The starting design is a 124-residue nanobody modelled against a PqqD family protein from Treponema pedis, with CDR2 and CDR3 resting on a mostly helical surface. All structures and binding effects described here are computed predictions, not laboratory measurements.

Target sequence: MNLKEYVLFRFEEKLNETCLIFDLKNYKCYTVGKDEYIILKGIQDNQPMKYLASMLKHSYENYTQSEIEHKIKTFIDELVNLDLIEV

Starting nanobody: QVQLQESGGGLVQPGGSLRLSCAASGRTFSRYTMGWFRQAPGKGREFVASISASGGFPDYTDSVKGRFTISRDNAKNTMYLQMNNLKPEDTATYYCARIRALNLRISAENAEHWGQGTQVTVSS

This is the structural model for those sequences.
Amino acid sequence: MNLKEYVLFRFEEKLNETCLIFDLKNYKCYTVGKDEYIILKGIQDNQPMKYLASMLKHSYENYTQSEIEHKIKTFIDELVNLDLIEV
Amino acid sequence: QVQLQESGGGLVQPGGSLRLSCAASGRTFSRYTMGWFRQAPGKGREFVASISASGGFPDYTDSVKGRFTISRDNAKNTMYLQMNNLKPEDTATYYCARIRALNLRISAENAEHWGQGTQVTVSS
């Protein structure tokens, strides 16, 4: 899966670890957090689902690996629905 | 403009069942994760259940797992919450809301376009 060519994202450590997602095709911006940035960076780097979930484990200590993968799949489903990713 | 309207609440005895509906207007329903929240008197709105845009990824708070089932029908712009084996602690006003896009954590702070709520009372 690949982010669409018109999608950019930027991590803003100085803005309370905010990640901005820019949809340059539709002129939209989404404000998300550090965990979403980790997923986007991992997708950009072609990381497998298990690796993405393991990187989020410290943020989701009360969740199993499978539950974290479920959350990532929901996030990817939203990216597909917003036309921000090609799967 | 999105408008949400909950229905299906009522008074039931412990162990009973209710099915809540959330009817949405506008074209945004099928594109977003939707959620159910509840608010008991004197408390904030707490997460109950959510369902992804496609309907493939339901999620639940621990206290309702195995008892509640969320579903959606995107053709009808409607989300449902089937509540089985109801307990007195489930008593609350139930709200549906659209979840702000691309947020992994679902909470009242990232929910928007709230409905007016429907009362569920579980009492002997």
């Amino acid at each position: 899966m690949n982010l669409k060519e018109y999608v950019l994202f930027r991590f803003e450590e100085k803005l309370n670890e905010t990640c901005l997602i820019f949809d340059l095709k539709n002129y939209k911006c989404y404000t998300v957090g550090k965990d979403e940035y980790i997923i986007l960076k991992g997708i950009q780097d072609n990381q497998p689902m298990k690796y993405l979930a393991s990187m989020l484990k410290h943020s989701y200590e009360n969740y199993t690996q499978s539950e974290i993968e479920h959350k990532i799949k929901t996030f990817i489903d939203e990216l597909v629905n917003l036309d921000l990713i090609e799967v | 403009q999105v408008q949400l309207q909950e229905s299906g609440g009522g008074l039931v005895q412990p162990g009973g069942s209710l099915r809540l509906s959330c009817a949405a207007s506008g074209r945004t329903f099928s594109r977003y994760t939707m959620g159910w929240f509840r608010q008991a008197p004197g408390k904030g709105r707490e997460f109950v259940a959510s369902i992804s845009a496609s309907g493939g990824f339901p999620d639940y708070t621990d206290s309702v797992k195995g008892r509640f089932t969320i579903s959606r029908d995107n053709a009808k712009n409607t989300m449902y919450l089937q509540m089985n084996n109801l307990k007195p602690e489930d008593t609350a006003t139930y709200y549906c809301a659209r979840i702000r896009a691309l947020n992994l954590r679902i909470s009242a702070e990232n929910a928007e376009h709230w409905g007016q709520g429907t009362q569920v009372t579980v009492s002997s």

Numbering runs sequentially along each chain rather than by an antibody scheme. In CDR3, L102 nestles among target Y30, F75, E78, L79 and L82, while L104 lies against target D35, E36, I39, K71 and F75. In CDR2, F57 covers target H70, K73, T74 and D77, S54 hydrogen-bonds to that same D77, and D59 forms a salt bridge with target K71. Each new design is compared with the working design, the best one so far.

The first design carries L102F and R105Y, and its predicted affinity is severely compromised. Binder L102 sat in a largely hydrophobic patch, while R105 leaned on target Y60 and hydrogen-bonded to the S59 backbone. The variant cannot be placed reliably, so its contacts offer no explanation.

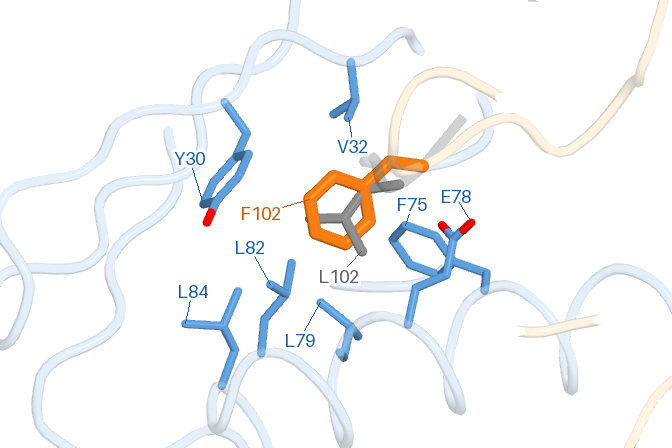
L102F is shown with the old side chain in gray, the new one in orange, and target residues including Y30, F75 and L82 in blue. Here and below, any dashes link polar atoms that lie close in one sampled model; the text goes by what most predictions agree on, which may be fewer bonds.

As a result of S52T and N103H, predicted affinity increases greatly. Both original residues only grazed the target. Now T52 hydrogen-bonds to target D77, and H103 to the backbone of target T31. A new polar anchor on each loop plausibly helps, though their contributions cannot be separated. This becomes the working design.

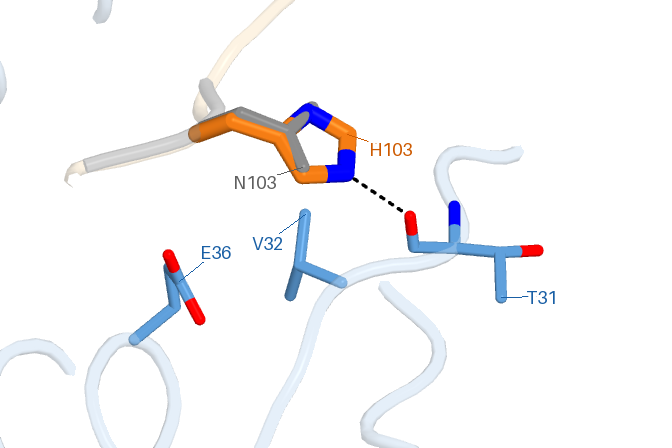
N103H is shown beside target T31, V32 and E36.

What S54R and F57G do to modelled binding is weaken it. Arginine loses the serine's hydrogen bond to target D77, and glycine retains only a glancing contact with target H70 where the ring covered a stretch of helix. These losses seem to outweigh a backbone hydrogen bond gained between binder R31 and target N81.

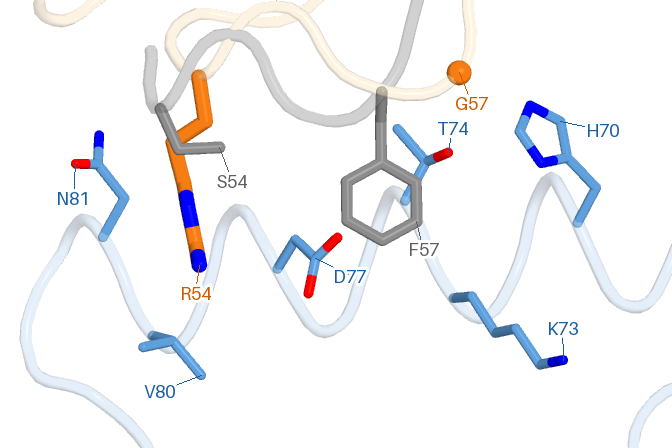
S54R and F57G are shown with target H70, K73, T74 and D77.

If T52S and A101V were made, binding would be expected to suffer badly. T52 bonded to target D77 and A101 touched target Y30, but the variant has no dependable placement. Since the starting design docks with S52, suspicion leans toward the valine, without proof.

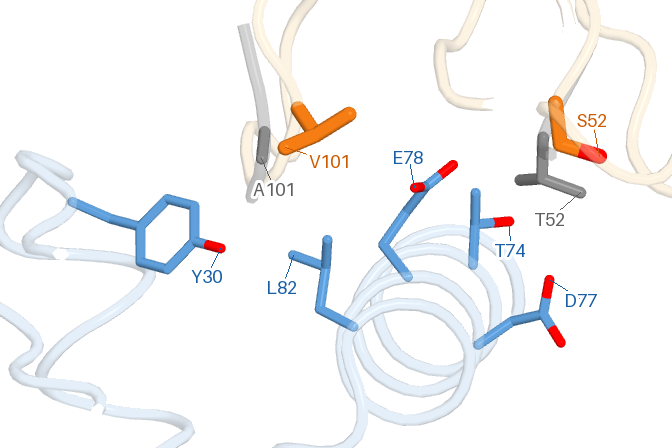
T52S and A101V appear with target Y30, T74, D77 and E78.

The model estimates that S54A and F57R diminish binding. Arginine keeps the ring's neighbours and forms a salt bridge with target D77, while alanine gives up the hydrogen bond to D77 and touches target N81. A new charge pair does not guarantee a net gain.

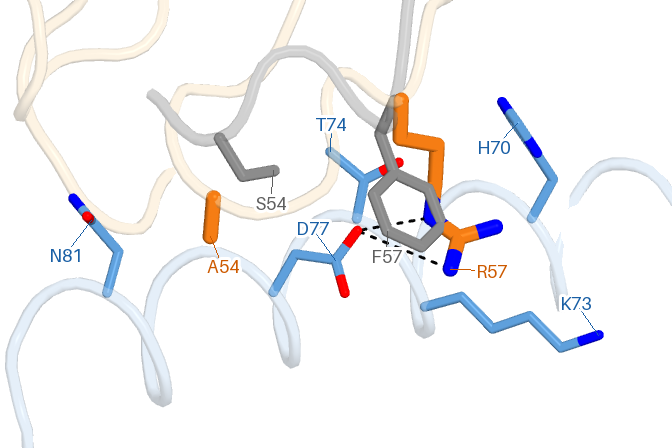
S54A and F57R are drawn against target H70, K73, D77 and N81.

The design with A53S and F57Y has lower predicted affinity than the working design. Serine turns a marginal contact with target N81 into a hydrogen bond, and tyrosine keeps the phenylalanine's packing partners. These contacts do not explain the decline.

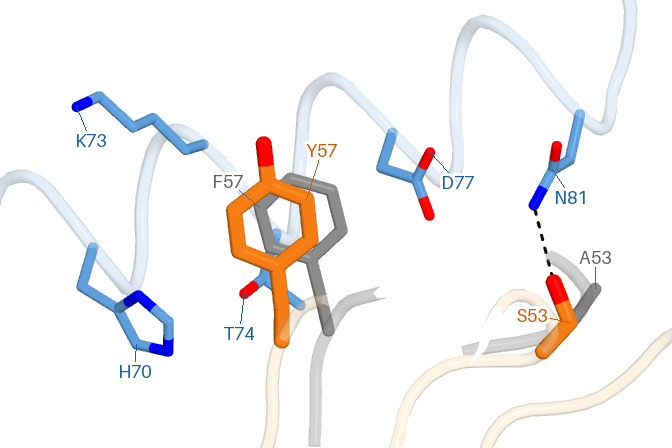
A53S and F57Y are shown near target H70, T74, D77 and N81.

For A53S with R105K, predicted affinity is compromised. Serine again bonds to target N81, while lysine stays against target Y60 but loses the arginine's bond to the S59 backbone. A53S now appears in two weaker designs, which casts doubt on it, although neither isolates it.

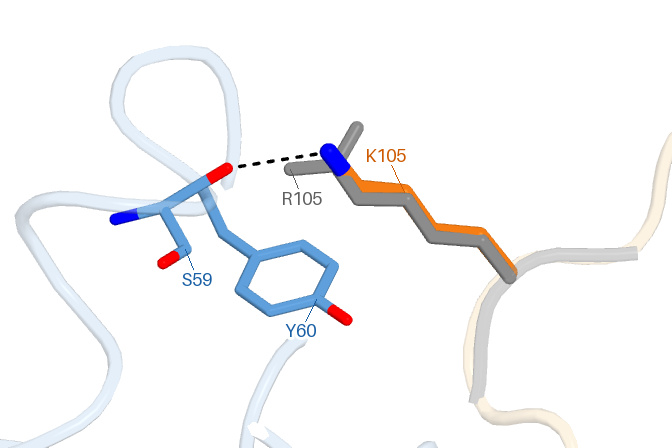
R105K is shown beside target S59 and Y60.

With Y32F and L104M, predicted affinity holds about level. Binder position 32 loses only a faint contact with target K28. Methionine keeps the backbone hydrogen bond to target E36 and most of the leucine's packing, exchanging target D35 for L56 and I72. This site appears to accept another sizeable hydrophobic side chain, but neither substitution is kept.

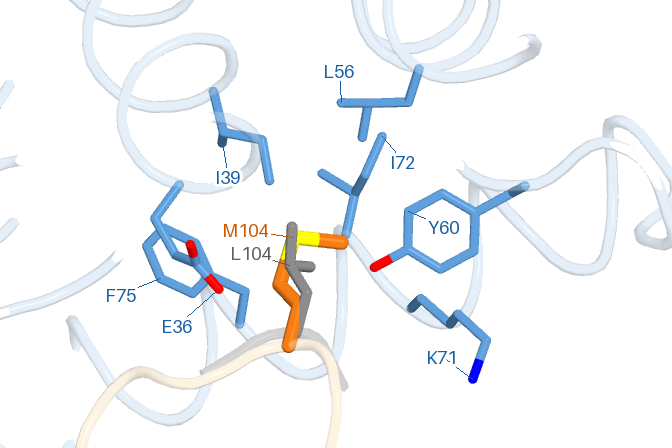
L104M is drawn among target E36, I39, L56, K71, I72 and F75.

The predicted effect of A53L and F57Y is to weaken binding sharply. A53 only brushed target N81 and F57 lay along the same helix, but no trustworthy arrangement emerges for their replacements. Tyrosine docked alongside S53 earlier, so the bulk of L53 may be the difficulty.

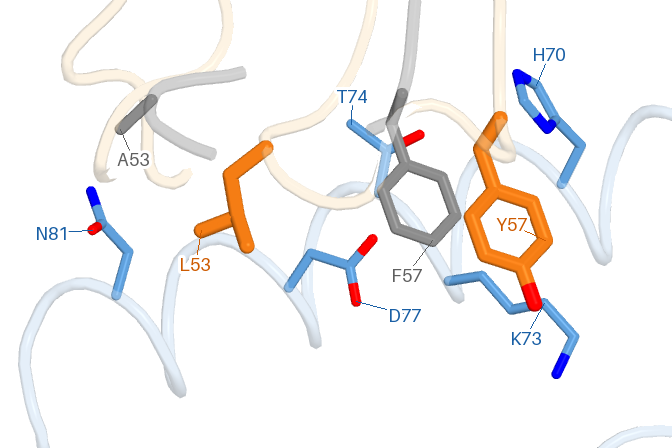
A53L and F57Y appear with target H70, K73, D77 and N81.

Were F57K and P58S made, binding would be expected to fall steeply. The nanobody shifts, with K57 meeting target T31 instead of the helix and S58 losing the proline's backbone hydrogen bond to target H70. Binder S54, D59 and A101 also lose their respective contacts with target D77, K71 and Y30. The aromatic ring and rigid proline may together help seat CDR2.

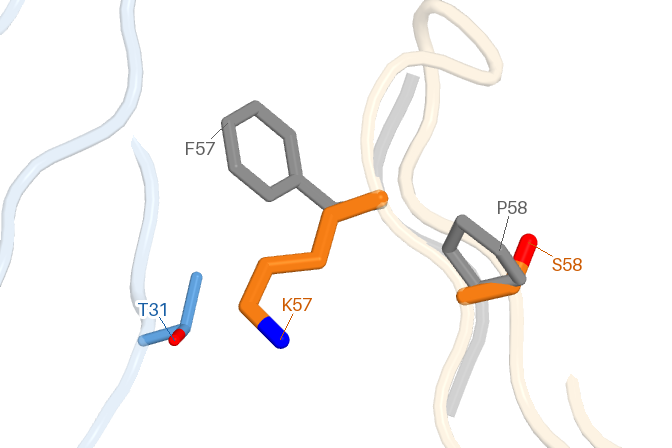
F57K and P58S are shown with target T31, the old binder overlaid on the new pose.

By the model's estimate, L102V and R105D greatly diminish binding, and the complex is too uncertain to read. Valine may be too short for the patch that leucine filled, and aspartate may be unwelcome near acidic target residues such as E36.

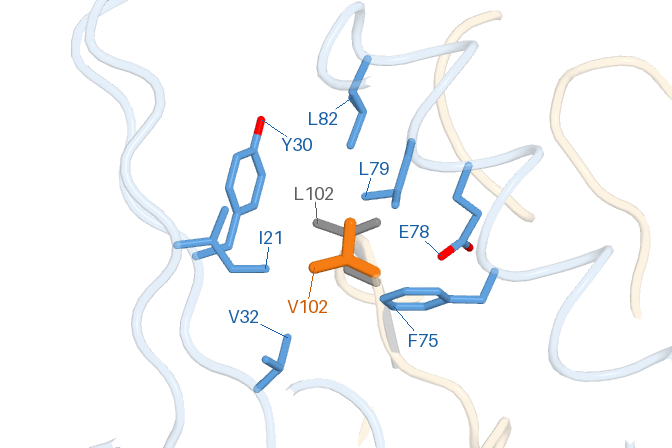
L102V is drawn among target Y30, F75, E78, L79 and L82.

The design carrying R31L and L102K has far lower predicted affinity, with no reliable docking. R31 only skimmed target L82, whereas L102 was well surrounded, so placing a charge in the leucine's hydrophobic patch is the likelier cause.

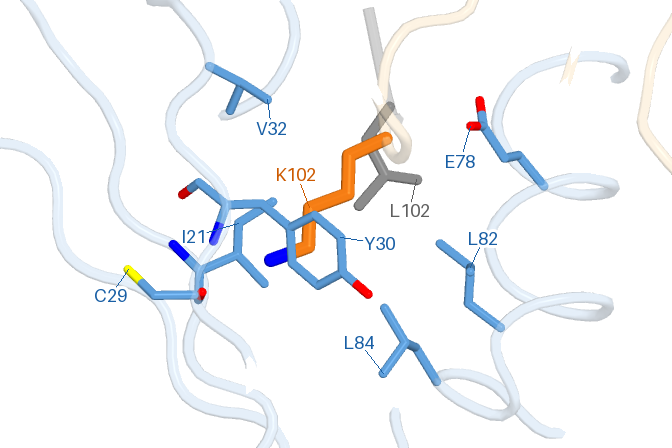
L102K is overlaid on the earlier design's pose near target Y30, V32, E78 and L82.

For P58V with L104A, predicted affinity is heavily compromised. P58 made a backbone hydrogen bond to target H70, and L104 reached target I39, K71 and F75. No credible complex results, but a loosened CDR2 and lost hydrophobic packing are both plausible causes.

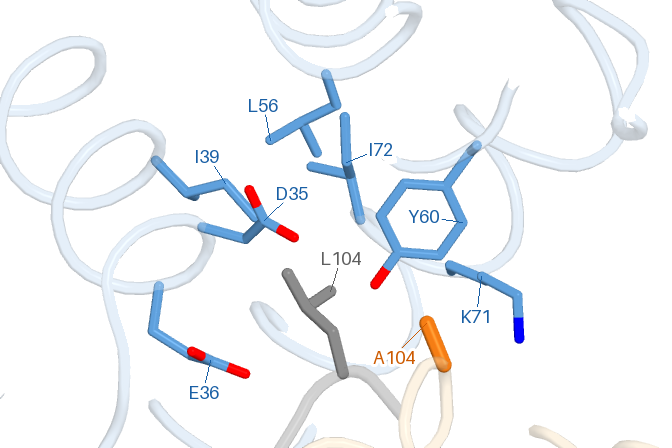
L104A is overlaid on the earlier design's pose beside target E36, I39 and K71.

As a result of G55D and F57Y, predicted affinity increases. Glycine had no lasting contact, whereas aspartate hydrogen-bonds to target H70, and the ring's packing narrows to that histidine. Binder D59 gains a hydrogen bond to target Y63, A101 moves from target Y30 to E78, and L104 loses target F75. Because F57Y also occurs in weaker designs, the aspartate or the pairing probably matters. Both substitutions enter the working design.

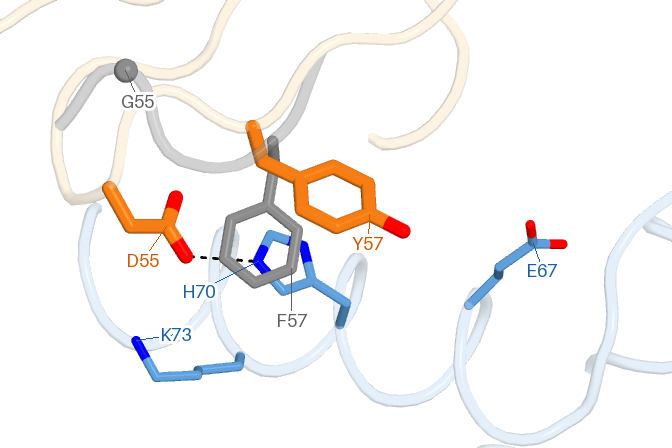
G55D and F57Y are shown with target E67, H70 and K73, the old binder overlaid on the new pose.

What S54N and R105H do to modelled binding is leave it roughly as is. Asparagine touches target D77 without the serine's hydrogen bond, and histidine drops the bond to target S59 and only brushes E36 and Y60. Those two bonds seem dispensable here, and the working design stays unchanged.

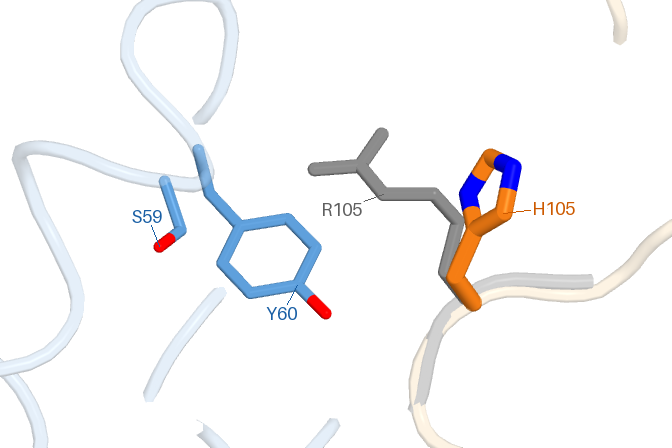
R105H appears next to target S59 and Y60.

If A101H and R105N were made, binding would be expected to improve. Histidine keeps the alanine's contact with target E78 and extends to L82. Asparagine replaces the arginine's contacts with a backbone hydrogen bond to target Y60. Either the broader packing or the new bond could be responsible, and both substitutions are carried forward.

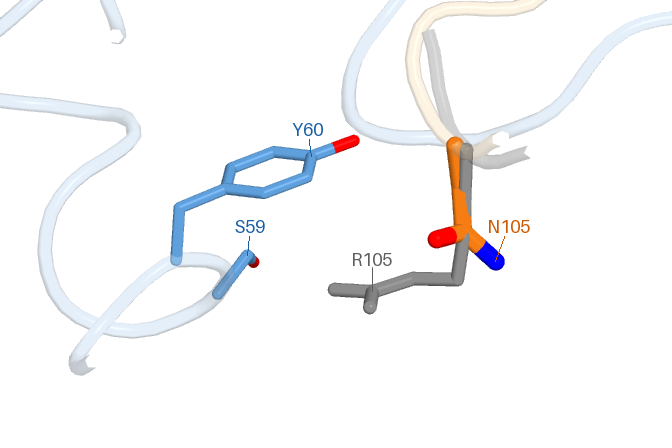
R105N is drawn with target S59 and Y60.

The model estimates that S54Y and D55L reduce binding. In the working design, D55 bonds to target H70 and also forms a salt bridge with K73, neither of which leucine can do. Both new residues, along with binder T52, gather on target D77, while Y57 leaves target H70 and D59 loses its bond to target Y63. The added contacts apparently fail to repay those losses.

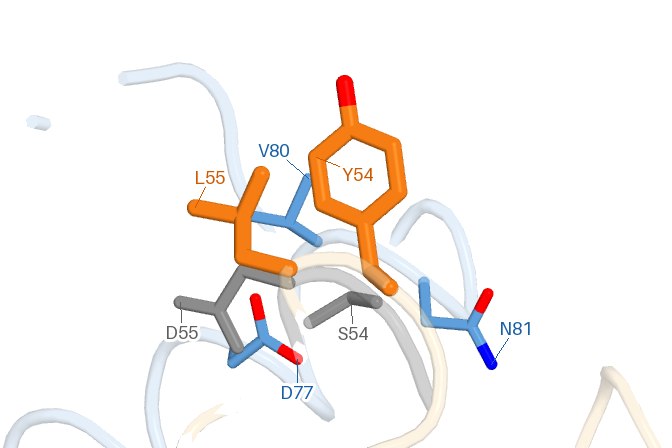
S54Y and D55L are shown with target D77, V80 and N81, the old binder overlaid on the new pose.

The best design overall combines S52T, G55D, F57Y, A101H, N103H and R105N. It is predicted to bind far better than the start, with a confidently modelled interface.

Final nanobody: QVQLQESGGGLVQPGGSLRLSCAASGRTFSRYTMGWFRQAPGKGREFVASITASDGYPDYTDSVKGRFTISRDNAKNTMYLQMNNLKPEDTATYYCARIRHLHLNISAENAEHWGQGTQVTVSS

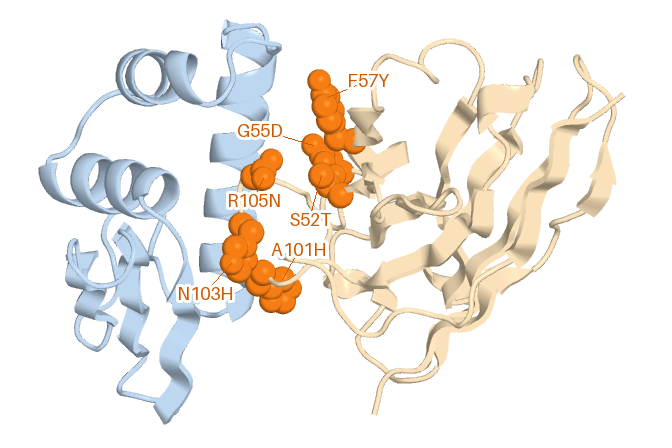
The final complex shows the target in pale blue, the binder in pale orange, and side chains that differ from the start as orange spheres.

For this target, the predictions favor two hydrophobic anchors in CDR3: leucine at 102 against target Y30, F75, L79 and L82, and leucine or methionine at 104 against target I39 and K71. Around them, they favor histidine at 101 for packing, histidine at 103 to bond with the target T31 backbone, and asparagine at 105, where a positive charge appears unnecessary.

In CDR2, they favor a mostly polar face along the target helix: threonine at 52, a small polar residue at 54 beside target D77, aspartate at 55 facing target H70 and K73, an aromatic ring at 57, and the original P58 and D59. They disfavor designs that replace L102 or P58, shrink L104 to alanine, enlarge A53, put valine at 101 or remove the ring at 57. Because substitutions always come in pairs here, each single-position preference remains an inference.